Mutating a minibinder against a staphylococcal GNAT family N-acetyltransferase

Target sequence: MTTITEQGYQQFKMLSNNTMFRKHVKDSQNEIIKILMSLLMYAPTKMHKTILSRVLLLRDKYYLYISGGSLHLFTRDFKSAISFNIKQPNPKHIDYFTDDWIVEIDNLNSLKKGYGNKLMNEVLEITSVMKVDVCLWTETISNTKYFEKYGFESIGKRGRAKENLMIKRKEV

Starting minibinder: SEERRLWREAERLFNELVQTYRDEERGGGAARRRRRRVLRQIREFLRKNPGFAPFFLWLISSPRRSLQ

Backbone model:
Amino acid sequence: MTTITEQGYQQFKMLSNNTMFRKHVKDSQNEIIKILMSLLMYAPTKMHKTILSRVLLLRDKYYLYISGGSLHLFTRDFKSAISFNIKQPNPKHIDYFTDDWIVEIDNLNSLKKGYGNKLMNEVLEITSVMKVDVCLWTETISNTKYFEKYGFESIGKRGRAKENLMIKRKEV
Amino acid sequence: SEERRLWREAERLFNELVQTYRDEERGGGAARRRRRRVLRQIREFLRKNPGFAPFFLWLISSPRRSLQ
Repeated sequence: MTTITEQGYQQFKMLSNNTMFRKHVKDSQNEIIKILMSLLMYAPTKMHKTILSRVLLLRDKYYLYISGGSLHLFTRDFKSAISFNIKQPNPKHIDYFTDDWIVEIDNLNSLKKGYGNKLMNEVLEITSVMKVDVCLWTETISNTKYFEKYGFESIGKRGRAKENLMIKRKEV
Repeated sequence: SEERRLWREAERLFNELVQTYRDEERGGGAARRRRRRVLRQIREFLRKNPGFAPFFLWLISSPRRSLQ
């Protein structure tokens, strides 16, 4: 299981066990698909269009969800989730990126062995097709080593939270 | 339904919270004041609807620095 903190793991576990949330996500699938199709229609770049269309193809394997500007993939048992967004780099860190648009992984949570890897690979397959830089933040050496296996490189500690910025560079 | 309306309100409040962090990235004492108001609204919402706490806690635990 990979999260930023032990508190984040327990909070995901509470959400995963929340039948009201599960029902809401399941009942929202048609609306979420409509929102994604609208976002695809008005997407500002080819990268956005490709990522959004690839996410839509994942609706057969995962529950899709949208909140806080992020896209979420939940395994059908709700025991694992990955959250990511297409964004412009934070101005404080813009010098680490070469493009106007990047993908940031906000969260990766798994209560079952192997599910985190599966979800991570889903997102990285999409981003590798798009030739886009991917970033994320870690607090622990254990998490840093976990993400190094996927080709993320540590840039060092940044910000007030003492978290480590990691970047997986786009393929050329 | 009432549950659907409550989810829309919860999602709206969370989206507003995230927006205050994004606006702060662009400079913003106003963004911080708006955040305080939104957090008060979230607390009041949760007082009336405590079953929604896991939704907010999970999303708040996401790396907020990446939203800065």

All structures and changes in binding described here came from prediction, not measurement.

1. When E25Q was made in the starting design, the first template, the binder was predicted to bind much worse. E25, in binder helix 1, had rested against target loop residue N90, but the candidate could not be placed reliably on the target. Removing the charge preserved the side chain's size, and that lone contact did not explain so large a loss.

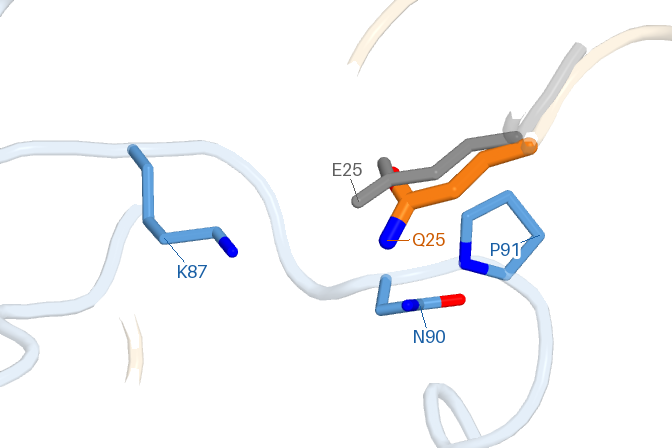
E25Q overlaid on the template's pose near target K87, N90 and P91, with the old side chain gray, the new one orange and target residues blue. The close-ups each come from a single predicted structure, whose polar contacts are dashed; the text goes by what most predictions agree on, which may be fewer bonds.

2. Relative to the template, P54S kept predicted affinity at about baseline. Serine in helix 3 retained proline's packing against target M14 and L15 and added a hydrogen bond to target N18. The new bond may have only offset the loss of the rigid, nonpolar ring. The mutation was not kept.

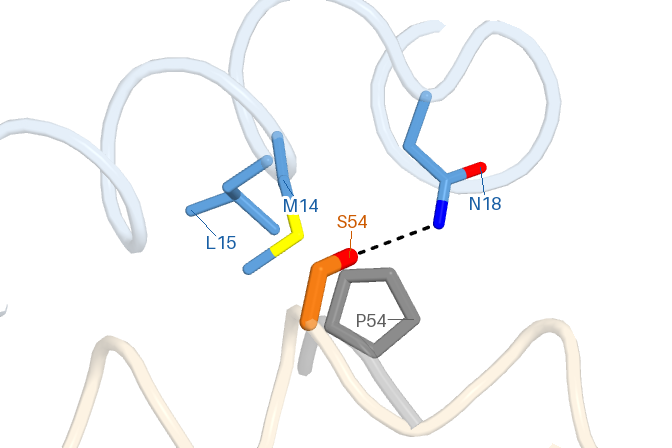
P54S beside target M14, L15 and N18.

3. The predicted binding verdict on E11V was that it worsened. Glutamate in helix 1 had hydrogen-bonded to target H24 and Y65, which the short, nonpolar valine only grazed. Binder F55 also lost its packing on target Y65, and binder P63 on target I4. A new salt bridge from binder R64 to target E163 apparently could not compensate.

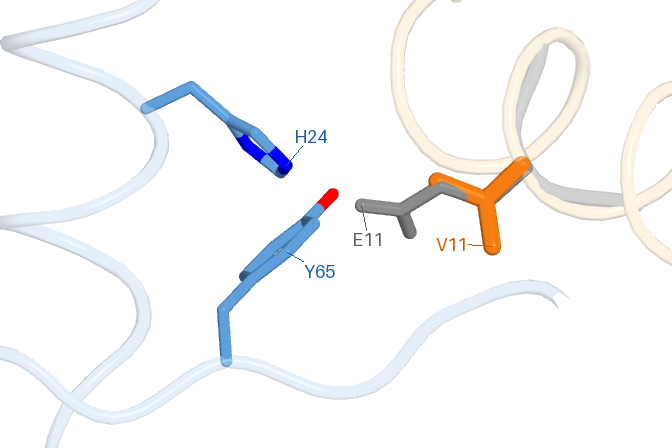
E11V with target H24 and Y65.

4. The computed outcome of E11Q/N15D/S66G was a complex of essentially unchanged stability. The pose shifted, and the binder's new glutamine kept the hydrogen bond to target Y65 but not to H24. Aspartate, like asparagine before it, bonded to the backbone of target G68, while binder position 66 had no lasting contact either way. Polar replacements of similar length thus seemed tolerable, at least together, but the template stayed as it was.

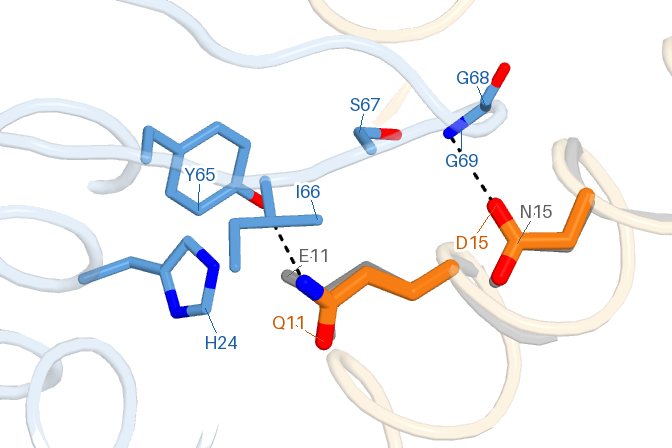
E11Q and N15D near target H24, Y65 and G68.

5. E24T/F55M/R65N was predicted to weaken binding greatly, and no dependable pose emerged. In the template, binder E24 had no persistent contact and R65 only brushed target E163, whereas F55 in helix 3 packed against target F21 and Y65. Replacing a flat ring among aromatic neighbors with flexible methionine was a plausible cause, although it was not tested alone.

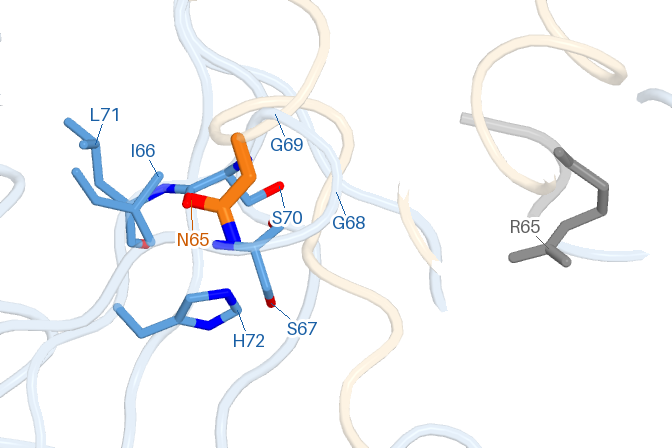
R65N overlaid on the template's pose, with target I66 through H72.

6. The model suggested that E11L/F14Y/P63E hindered recognition of the target. In a shifted pose, leucine lay only loosely near target H24 and Y65 through S67, without glutamate's hydrogen bonds. Tyrosine preserved the packing on target S67 and G68. Binder position 63 lost target I4, while binder S62 gained contact with target N107. The result echoed E11V, but the other mutations could have contributed.

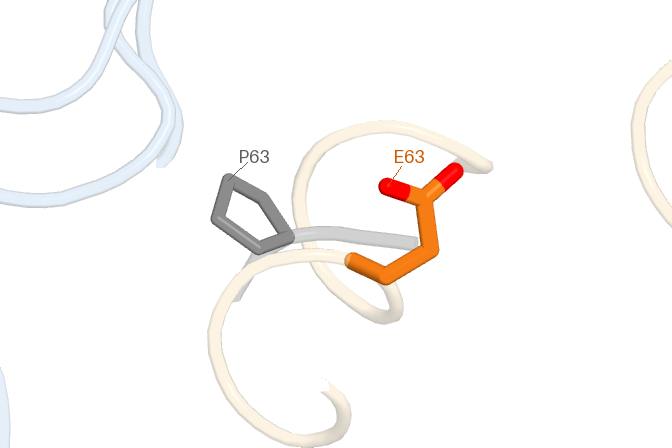
P63E with the template laid onto the new pose, and no target residue near enough to draw.

7. When L67T was made, the binder was expected to bind worse. Neither side chain held a steady target contact at this end of helix 3, yet binder P63 lost its packing on target I4. Threonine favors helices less than leucine does, so the effect may have been indirect. The contacts alone did not settle it.

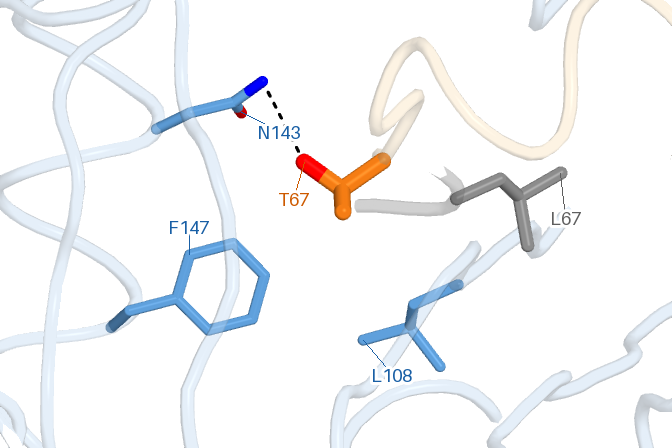
L67T with the template laid onto the new pose, showing target L108, N143 and F147.

8. Against the template, E3L/G51S/F55R sharply lowered predicted affinity and left the binder's placement uncertain. Binder E3 had packed on target M20, the backbone of G51 had hydrogen-bonded to target N18, and F55 had met target F21 and Y65. A charged arginine may have suited that aromatic patch poorly, and serine may have crowded a spot that fitted glycine. Neither effect was isolated.

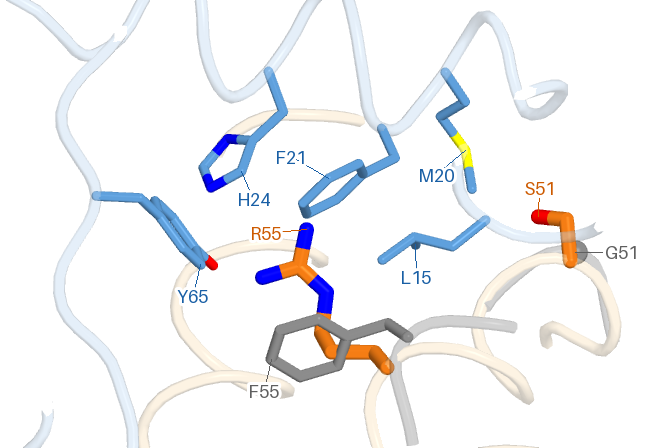
F55R and G51S overlaid on the template's pose, with target L15, M20, F21, H24 and Y65.

9. For R22Q, the computed verdict was poorer binding. Arginine had reached from helix 1 to hydrogen-bond with the backbone of target G68, and the shorter glutamine made no lasting contact. Binder P63 also left target I4. Although binder E24 gained a salt bridge to target R160 and binder S66 a hydrogen bond to target N109, the hold on the G68 loop seemed to matter more.

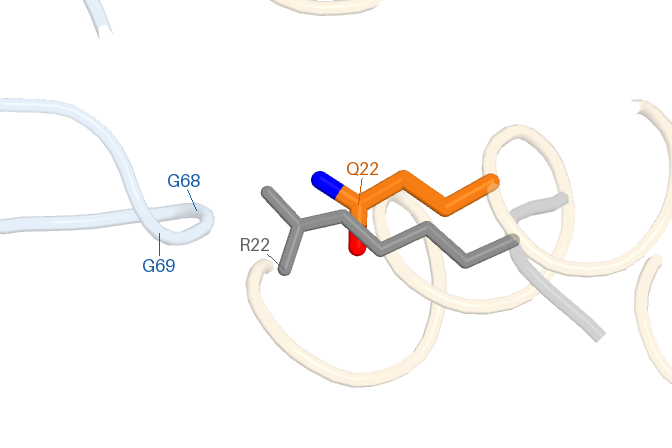
R22Q beside target G68 and G69.

10. The predicted outcome of W58F was a strongly destabilized complex, with no trustworthy pose. Tryptophan in helix 3 had spanned F12 and L15 on a target helix and H72 and F74 on its strands. The smaller ring may have filled that space inadequately in this template.

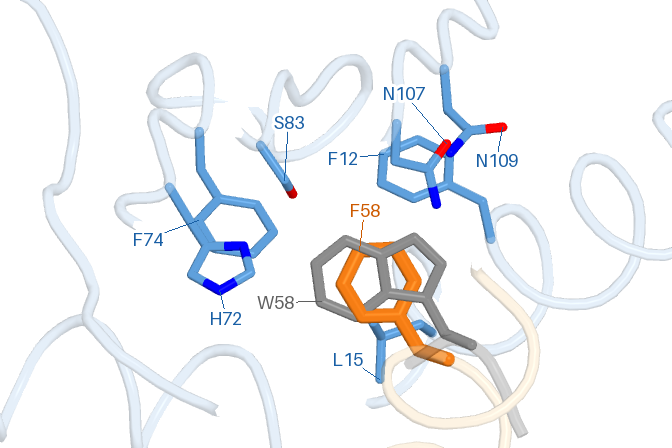
W58F among target F12, L15, H72, F74 and N107.

11. E25R/F52L/R65Q was predicted to weaken binding severely, and the model could not settle on an arrangement. The mutations reversed the charge beside target N90, removed an aromatic ring from target M20, and neutralized an arginine that had only skimmed target E163. Their separate effects could not be distinguished.

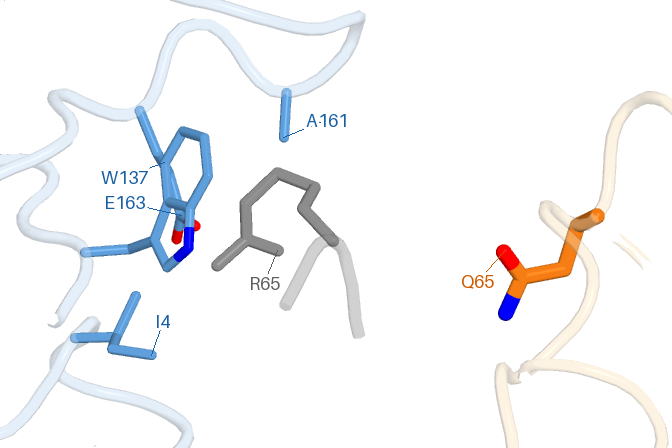
R65Q overlaid on the template's pose, with target I4, W137, A161 and E163.

12. Modeling suggested that W7S greatly hindered recognition, leaving no credible pose. Tryptophan in helix 1 had covered target M20, F21 and H24. A small, polar serine could offer little of that surface, so this single mutation pointed to W7 as an anchor.

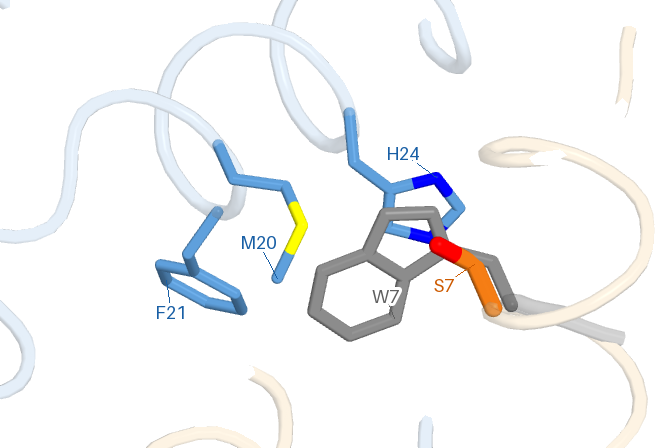
W7S overlaid on the template's pose, with target M20, F21 and H24.

13. With V18F, the binder was predicted to bind far worse. Phenylalanine still packed against target G68, as valine had, but binder R22 lost its hydrogen bond to that residue's backbone and binder P63 lost target I4. The bulky ring probably disturbed the close approach of helix 1 to the loop.

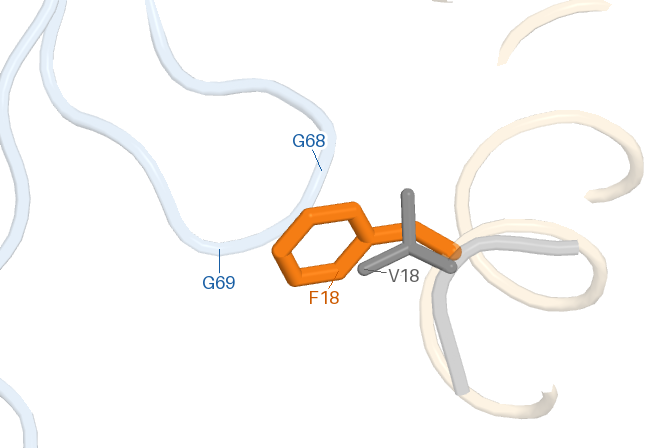
V18F against target G68 and G69.

14. Compared with the template, E11W/V18A/L59I lowered modeled affinity drastically and gave no reliable pose. Tryptophan replaced the glutamate that bonded to target H24 and Y65, and alanine trimmed the side chain facing target G68. Isoleucine replaced a helix 3 leucine in faint contact with target S67 and H72. The loss fitted a polar preference at binder position 11, without proving it.

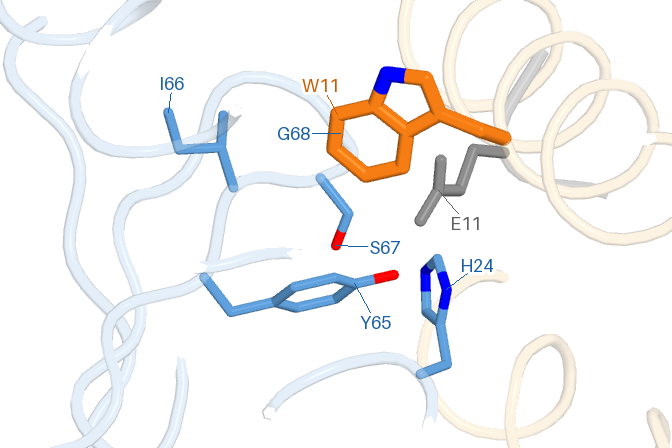
E11W overlaid on the template's pose, with target H24 and Y65 through G68.

15. The predicted verdict on E25Q/W58F/P63A was improved binding, and this candidate became the template. The pose shifted. Binder F58 kept target F12 and L15 but exchanged H72 and F74 for Q11 and N107. Binder Q25 only grazed target N90, and A63 gave up proline's contact with target I4. Further along helix 3, R65 formed a salt bridge with target E139 and S66 a hydrogen bond with target D106.

E25Q and W58F had each been very damaging alone, so their effects depended on context. Removing a helix-disrupting proline may have let helix 3 settle differently and accommodate the smaller ring, but P63A was never tested by itself.

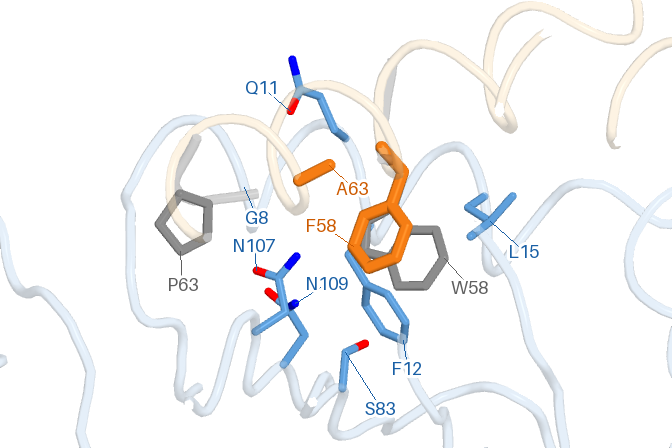
W58F and P63A, with target G8, Q11, F12, L15 and N107.

16. The computed outcome of R4K was a complex about as stable as the new template's. Neither positively charged side chain in helix 1 engaged the target steadily, consistent with a peripheral position. Binder R65 picked up packing on target I4 without evident benefit, and the mutation was not kept.

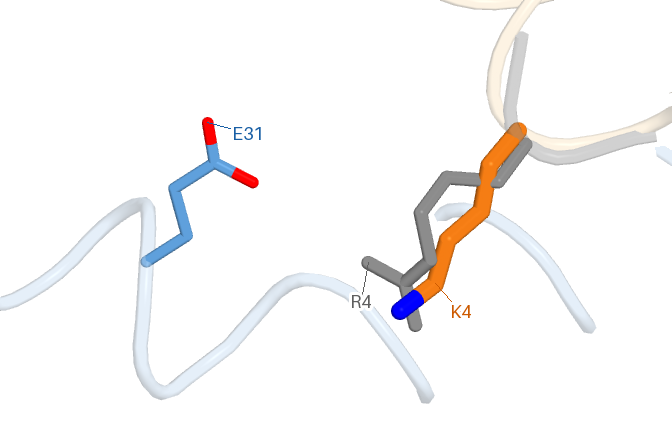
R4K near target E31.

17. L59F was predicted to improve binding and was carried into the template. Leucine had made only glancing contact with target S67 and H72. Phenylalanine packed against both, and also against target L15, F21 and Y65. The larger, flat ring probably filled underused space between the target's helices and strands, including room beside H72 that the smaller F58 had vacated.

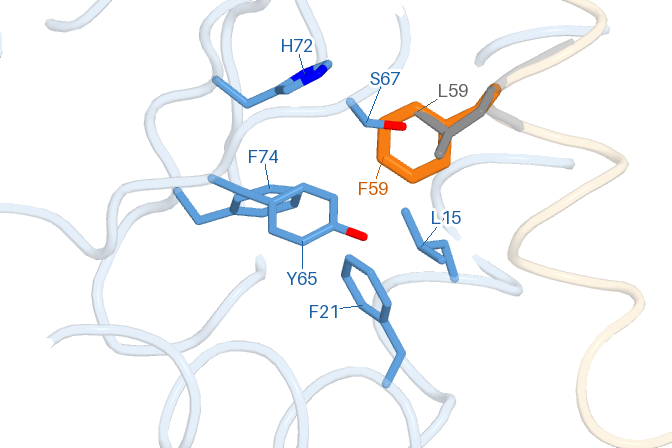
L59F among target L15, F21, Y65, S67, H72 and F74.

18. The model suggested that R4H did not appreciably affect recognition. In this template, arginine lightly touched target D27, and histidine touched target E31 just as lightly. As with lysine, the position appeared to contribute little, and arginine was retained.

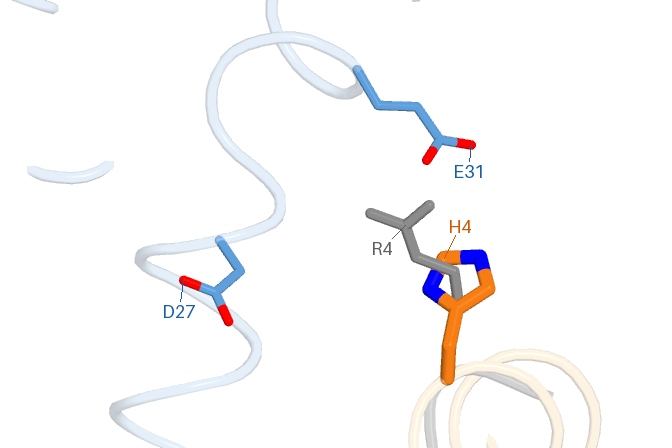
R4H near target D27 and E31.

19. When F14I/I60V/S62V was made, the binder was expected to bind about equally well. Isoleucine loosened the packing of binder position 14 on target S67 and G68, and position 60 remained without steady contact. At position 62, a hydrogen bond to target N107 gave way to packing on target D106, while binder P54 lost target L15. These changes were either minor or offsetting, and they were not adopted.

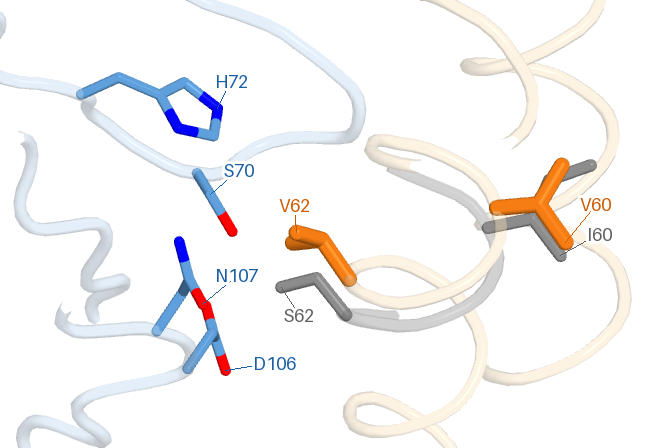
S62V and I60V, with target S70, H72, D106 and N107.

The best design was candidate 17, which carried E25Q/W58F/L59F/P63A. It was predicted to bind far better than the starting design, with a confidently modeled interface.

Final minibinder: SEERRLWREAERLFNELVQTYRDEQRGGGAARRRRRRVLRQIREFLRKNPGFAPFFLFFISSARRSLQ

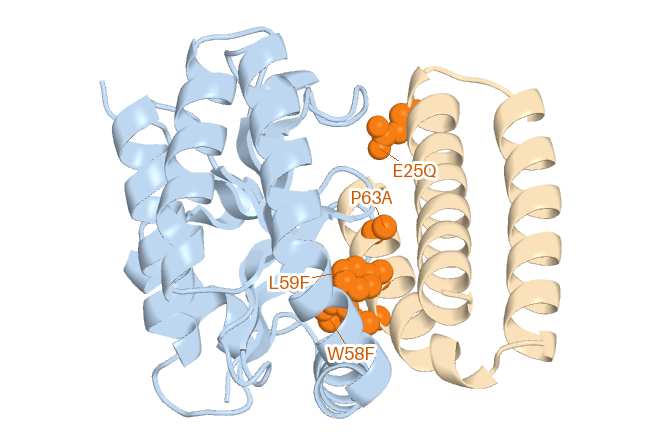
The final complex, with the target pale blue, the binder pale orange and the side chains that differ from the start as orange spheres.

For this target, the predictions favored aromatic coverage of the nonpolar surface between its helices and strands. Binder W7 lay on target M20, F21 and H24, binder F55 on target F21 and Y65, and binder F58 on target Q11, F12, L15 and N107. Binder F59 bridged the helices and strands. Single mutations supported large rings at positions 7 and 59, whereas the case for F55 rested on combined mutations, and phenylalanine at 58 was favorable only alongside E25Q/P63A.

Around this core, the predictions favored a polar side chain at binder position 11 to bond with target Y65, with glutamate also reaching H24. The target's G68 loop was best served by a compact valine at binder position 18 and a long arginine at 22, with N15 also bonding to its backbone. In the final pose, binder S61, S62, R65 and S66 added hydrogen bonds to target Q11, N107, T5 and D106, respectively, though their individual worth was not established. Binder position 4 tolerated both replacements tried.

The changes to avoid, according to the predictions, were a small residue at binder position 7, a nonpolar one at 11, a bulky one at 18, a shorter one at 22, threonine at 67, and either E25Q or W58F made alone in the starting design.